The target is a DUF4258 domain-containing protein from Geodermatophilaceae.

Target sequence: MRIEILATARKHGVADDDILHALRNAVVDYPHQGDHELTMAVGPARNGVTMVEVGYLTSEDGLLVVIHAMRARRKYREGG

Starting nanobody, numbered sequentially along the chain: QWQLVESGGGLVQAGGSLRLSCTASGFTGRILAMGWYRQTAGNEREWVAFIRRSGIAKYADSVKGRFTISRDNAKNTVYLQMNSLKPEDTAVYYCATLELDGGEVYLYWGQGTPVTVSS

All structures and binding outcomes here are computed predictions, and none has been measured in an experiment.

The first trial makes the substitutions E104Q+L107D in the binder's CDR3. Glu104 forms a salt bridge with target Arg73, while the backbone of Leu107 hydrogen-bonds to that of target Arg73 and Lys75. The variant ranks better and becomes the running best. Gln104 only grazes target Met70, but Asp107 keeps the backbone pairing and adds a salt bridge to target Arg74. A small polar residue probably suits this basic stretch, though either substitution could be responsible.

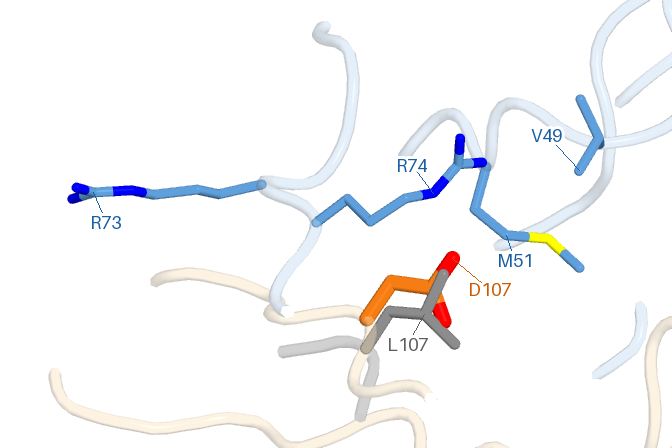
L107D, with the old side chain in gray, the new one in orange, and target Val49, Met51, Arg73 and Arg74 in blue. In every panel, a dashed line is a polar contact in that particular model; the text goes by what most predictions agree on, which may be fewer bonds.

Next comes R52F+L98S. In CDR2, Arg52 hydrogen-bonds to the target's Val27 backbone, rests on its Val28 and pairs with its Asp29; in CDR3, Leu98 covers target Val42 and Met51. Computed binding drops sharply, and no reliable complex emerges. Losing polar bonds and hydrophobic cover together may be too much.

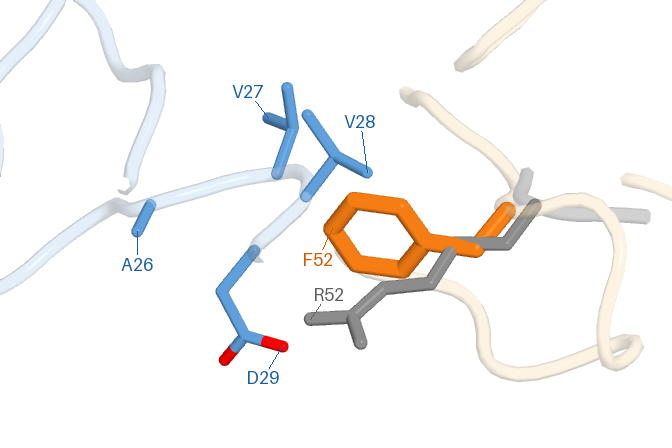
R52F overlaid on the earlier design's pose, beside target Val27, Val28 and Asp29.

L32K+F50W changes Leu32 of CDR1, which lies against target Val28 and Tyr30, and Phe50 of CDR2, which meets target Val27 and Met51. This is a much poorer predicted binder. It cannot be placed on the target with confidence, perhaps because added charge and bulk disturb a largely hydrophobic contact.

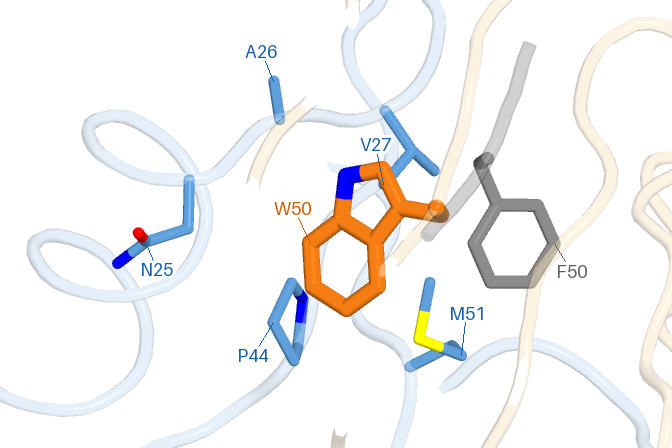
F50W with target Asn25, Ala26, Val27, Pro44 and Met51.

The following trial takes F50W alone, enlarging the ring that sits on target Val27 and Met51. It ranks far worse. Trp50 still reaches target Val27, but both it and binder Tyr37 lose target Met51, and binder Arg45 parts from target Val49 and Tyr76. Despite new contacts at target Ala26 and Val27, the larger ring seems to unsettle the surrounding fit.

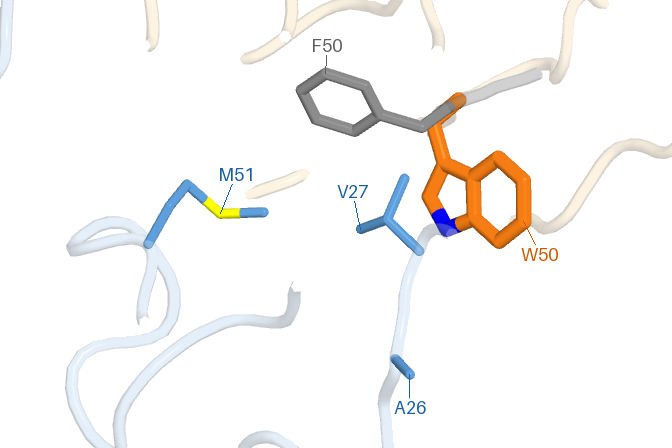
F50W beside target Ala26, Val27 and Met51.

D107Y replaces the binder aspartate that pairs with the target backbone and forms a salt bridge with target Arg74. The variant is predicted to bind more weakly. Tyr107 keeps the backbone bonds and lies along target Ala72, Arg73 and Arg74, but the salt bridge goes, as do the contacts of binder Arg45 with target Val49 and Tyr76. Extra aromatic surface appears less useful here than a compact polar group.

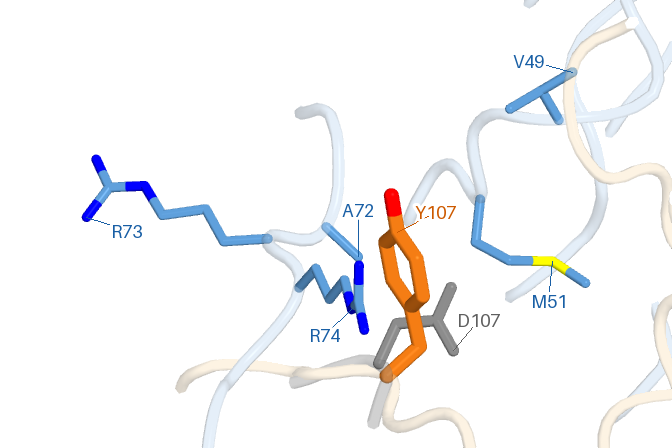
D107Y alongside target Ala72, Arg73 and Arg74.

L100F+V105A+D107P alters CDR3. Leu100 touches target Tyr30, Val105 nestles among target Val42, Glu53 and Ala72, and both Val105 and Asp107 bond to the target backbone. The result ranks far worse, with no dependable binding arrangement. Proline lacks the amide hydrogen used in strand pairing, which makes it a plausible cause, although the other substitutions may contribute.

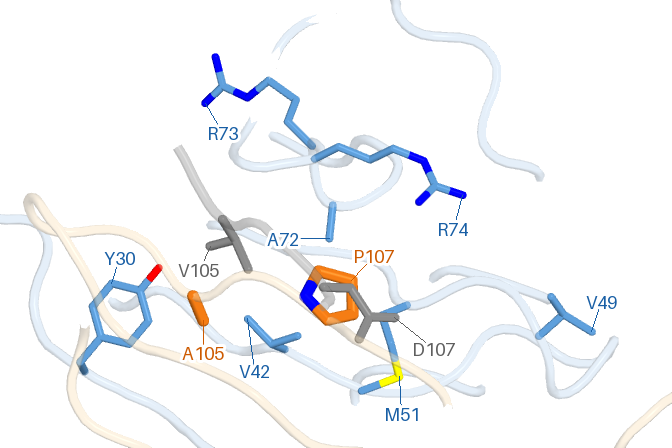
V105A+D107P with target Val42, Ala72, Arg73 and Arg74.

L32K is now tried by itself, replacing the binder leucine that leans on target Val28 and Tyr30. Computed binding falls steeply, and the binder's position becomes uncertain. The likely reason is that a charged group is costly to pull out of water and set against these uncharged side chains.

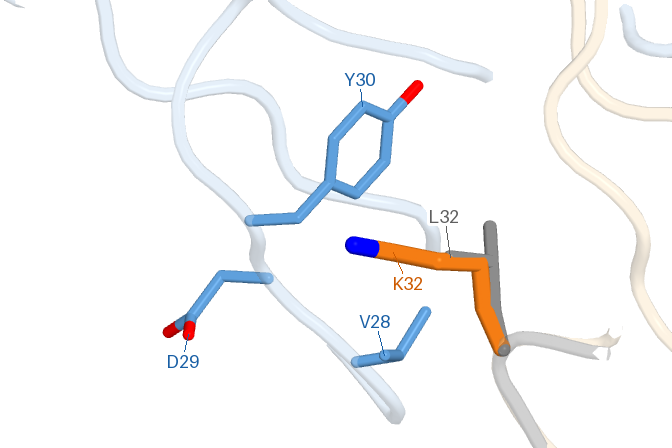
L32K overlaid on the earlier design's pose, near target Val28, Asp29 and Tyr30.

F50R+R52P+Y108H changes Phe50 on target Val27 and Met51, Arg52 along target Val27 to Asp29, and Tyr108 on target Lys75. It is a poorer predicted binder. Arg50 and His108 retain their predecessors' partners, and Arg50 adds a hydrogen bond to the target's Gly48 backbone. However, Pro52 scarcely reaches the target, and binder Tyr37 and Arg45 lose contacts. These losses may outweigh the new bond.

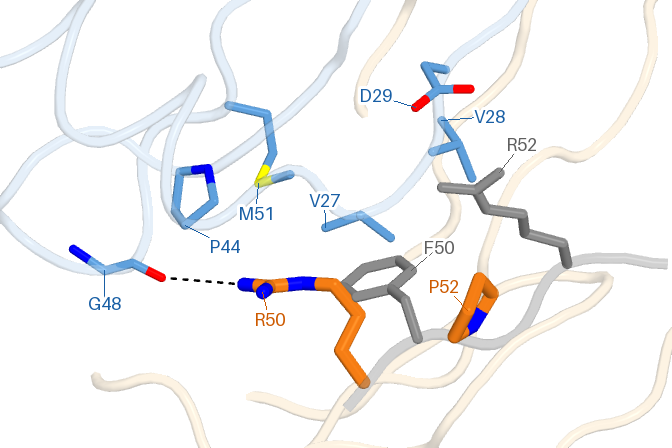
F50R+R52P with target Val27, Val28, Asp29, Gly48 and Met51.

In A33G+R52L+D107R, the outgoing residues are Ala33, which just brushes target Val28, and Arg52 and Asp107, which form salt bridges with target Asp29 and Arg74 respectively. The design ranks far worse and yields no trustworthy complex. Arg107 would bring positive charge to an already basic stretch, so repulsion is one possible explanation.

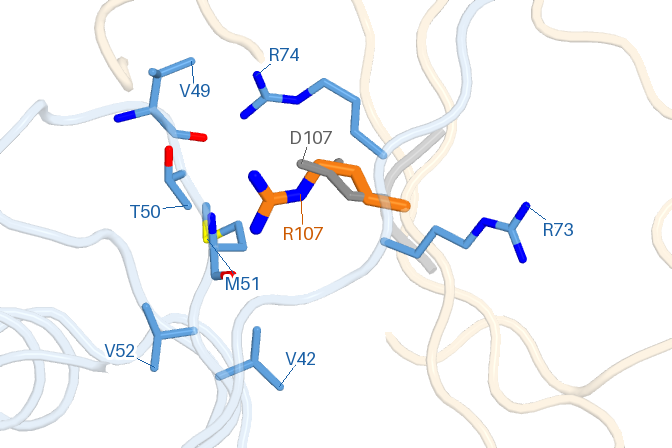
D107R overlaid on the earlier design's pose, with target Val49, Met51, Arg73 and Arg74.

F50P+D107R replaces the binder's ring on target Val27 and Met51, along with its acidic partner for target Arg74. Predicted binding is much weaker, and the docking is again unresolved. Charge repulsion may recur, but proline could also distort the binder strand that carries position 50.

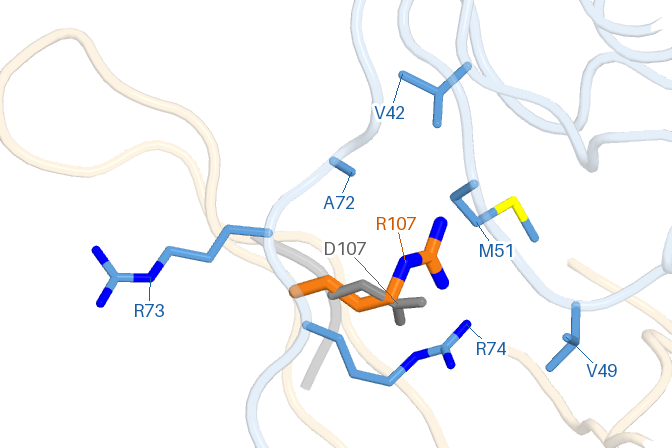
D107R superimposed on the earlier design's pose, near target Ala72, Arg73 and Arg74.

R52Q+K58I stays within CDR2, where Arg52 engages target Val27 to Asp29 and Lys58 contacts target Asn25 and Val27. Computed binding goes down. Ile58 keeps the same neighbors, while Gln52 holds on to target Val28 without arginine's polar bonds. The cost could come from those bonds or from exchanging a flexible lysine for a branched hydrophobic residue; the trial does not separate them.

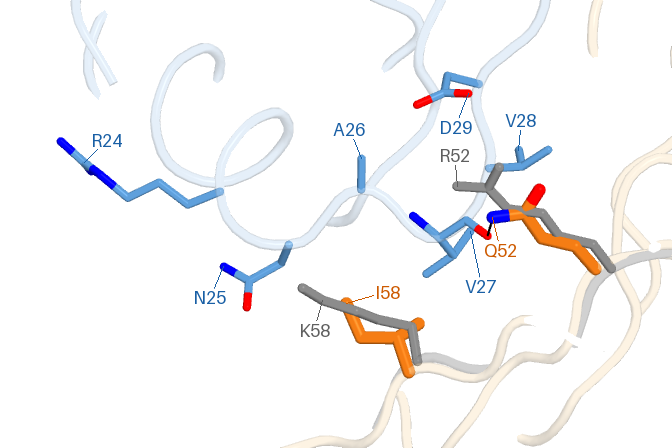
R52Q+K58I beside target Asn25, Val27, Val28 and Asp29.

Y106D+D107N changes Tyr106, which lies on target Arg73 and Lys75, and Asp107, the partner of target Arg74. This variant is predicted to bind more tightly and takes over as the running best. Asp106 touches target Lys75, and Asn107 preserves the backbone pairing without the salt bridge. Binder Tyr37 gains a hydrogen bond to the target's Val49 backbone, and binder Gln104 now meets target Arg73. The basic stretch seems to accept negative charge at either position.

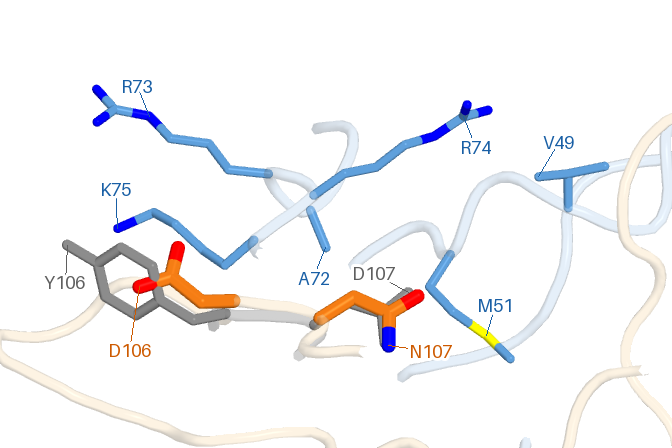
Y106D+D107N with target Arg73, Arg74 and Lys75.

On that design, K58P+L100F replaces Lys58, next to target Asn25 and Val27, and Leu100, against target Tyr30. It ranks worse. Pro58 retains only target Val27, and Phe100 merely skims target Tyr30 and Gln33. Looser packing at either site could explain the decline, since a bigger side chain does not guarantee closer contact.

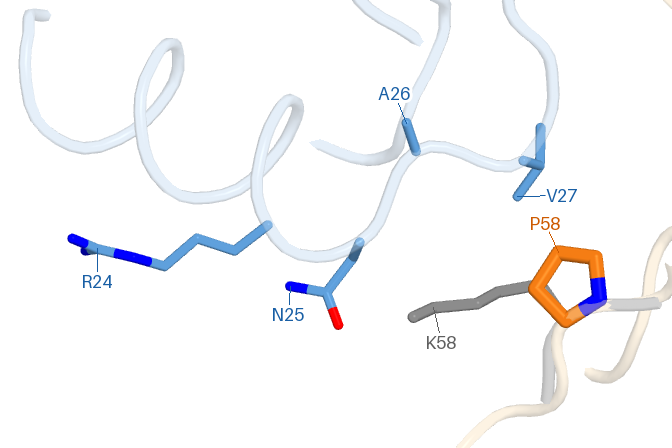
K58P near target Arg24, Asn25, Ala26 and Val27.

D101L+Q104E+N107L involves Asp101, which has no lasting target contact, Gln104, which rests on target Arg73, and Asn107, which pairs with the target backbone. The outcome is a poorer predicted binder. Glu104 regains its salt bridge to target Arg73, Leu107 keeps the backbone bonds, and Leu101 finds no steady partner. The contacts give no clear explanation, but the result agrees with the first trial, which moved away from Glu104 and Leu107.

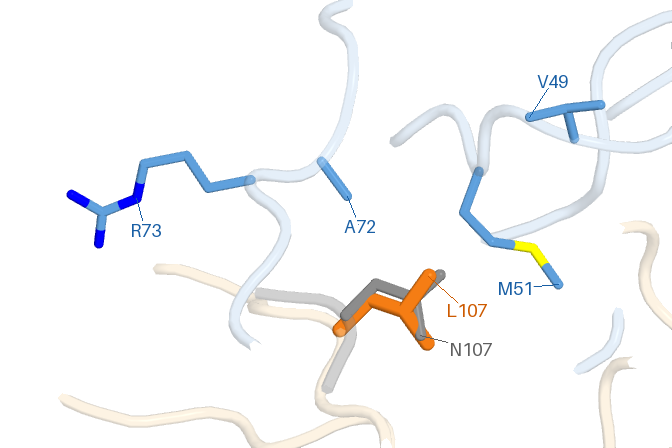
N107L with target Val49, Met51, Ala72 and Arg73.

R52Y+Q104H puts rings in place of Arg52, the partner of target Asp29, and Gln104, the neighbor of target Arg73. Computed binding goes down a long way. Tyr52 lies on target Val27 and Val28 and hydrogen-bonds to target Asp29 without a salt bridge, while His104 shifts to target Met70. Rigid rings may fit less well than flexible chains, though these contacts hardly account for so large a drop.

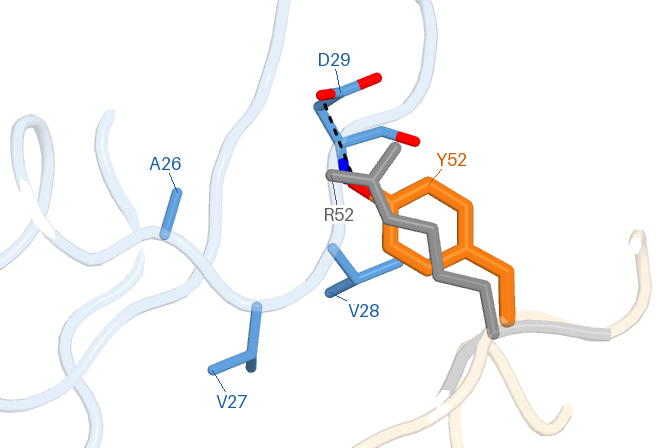
R52Y beside target Val27, Val28 and Asp29.

L100K exchanges the CDR3 leucine that touches target Tyr30 for a lysine. The design is a better predicted binder and is carried forward as the running best. Lys100 forms a salt bridge with target Glu53. Because this substitution comes alone, the gain belongs to it, probably because lysine's long chain reaches an acidic partner that leucine cannot use.

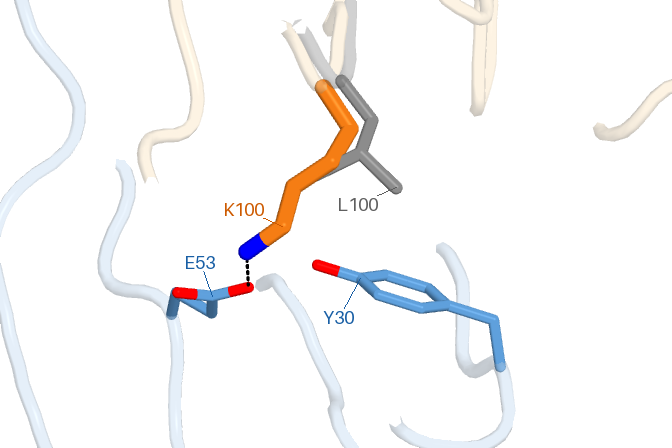
L100K with target Tyr30 and Glu53.

R52Q+D106Y+N107D follows. In the running best, Arg52 and Asp106 form salt bridges with target Asp29 and Arg73 respectively, and Asn107 pairs with the target backbone. Computed binding goes up, making this the running best. Both bridges disappear, but Gln52 stays on target Val28, Tyr106 lies on target Arg73 and Lys75, and Asp107 keeps the pairing. Binder Arg45 regains target Val49 and a hydrogen bond to target Tyr76, while approaching the like charge of target Arg74. The recovered framework contacts may offset the losses, though no single substitution can be credited.

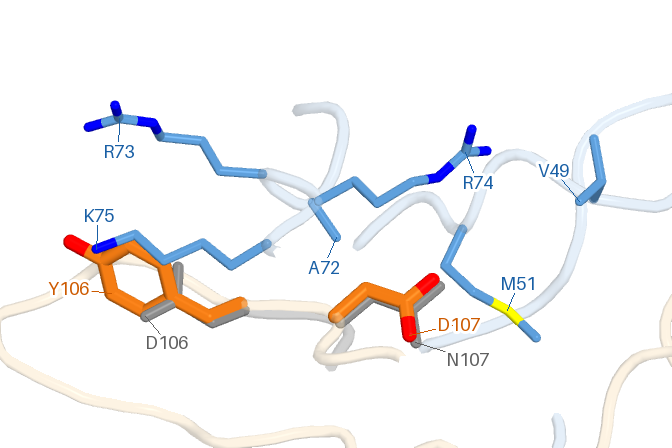
D106Y+N107D alongside target Val49, Arg73, Arg74 and Lys75.

That design is the best overall. It differs from the start by R52Q+L100K+E104Q+L107D, ranks far better, and has a confidently predicted interface.

Final sequence: QWQLVESGGGLVQAGGSLRLSCTASGFTGRILAMGWYRQTAGNEREWVAFIQRSGIAKYADSVKGRFTISRDNAKNTVYLQMNSLKPEDTAVYYCATLEKDGGQVYDYWGQGTPVTVSS

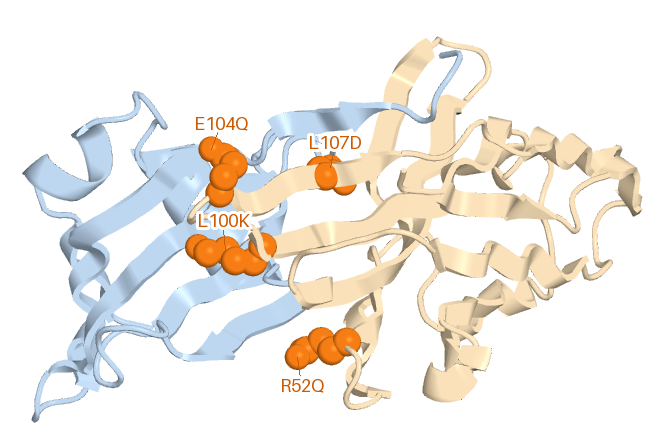
The whole final complex, with the target in pale blue, the binder in pale orange, and the side chains that differ from the start as orange spheres.

For this target, the predictions favor a binder that combines hydrophobic packing with backbone pairing. Binder Leu32 covers target Val28 and Tyr30, and binder Phe50 fits target Val27 and Met51. Binder Tyr37, Trp47, Leu98 and Trp109 extend that surface, although none was tested alone. The backbones of binder Val105, Asp107 and Trp109 bond to the target strand at Arg73 and Lys75.

Around this core, the favored binders have lysine at position 100 to reach target Glu53, glutamine at 104, and a small polar residue at 107, with an aspartate at either 106 or 107 near the target's basic stretch. A long, flexible polar residue, arginine or glutamine, suits binder position 52, where a salt bridge is not essential.

The predictions argue most directly against lysine at binder position 32, tryptophan at 50 and tyrosine at 107, each tested alone. Prolines at the interface, aromatic rings at 52 and arginine at 107 also look best avoided, though that evidence comes only from combined substitutions.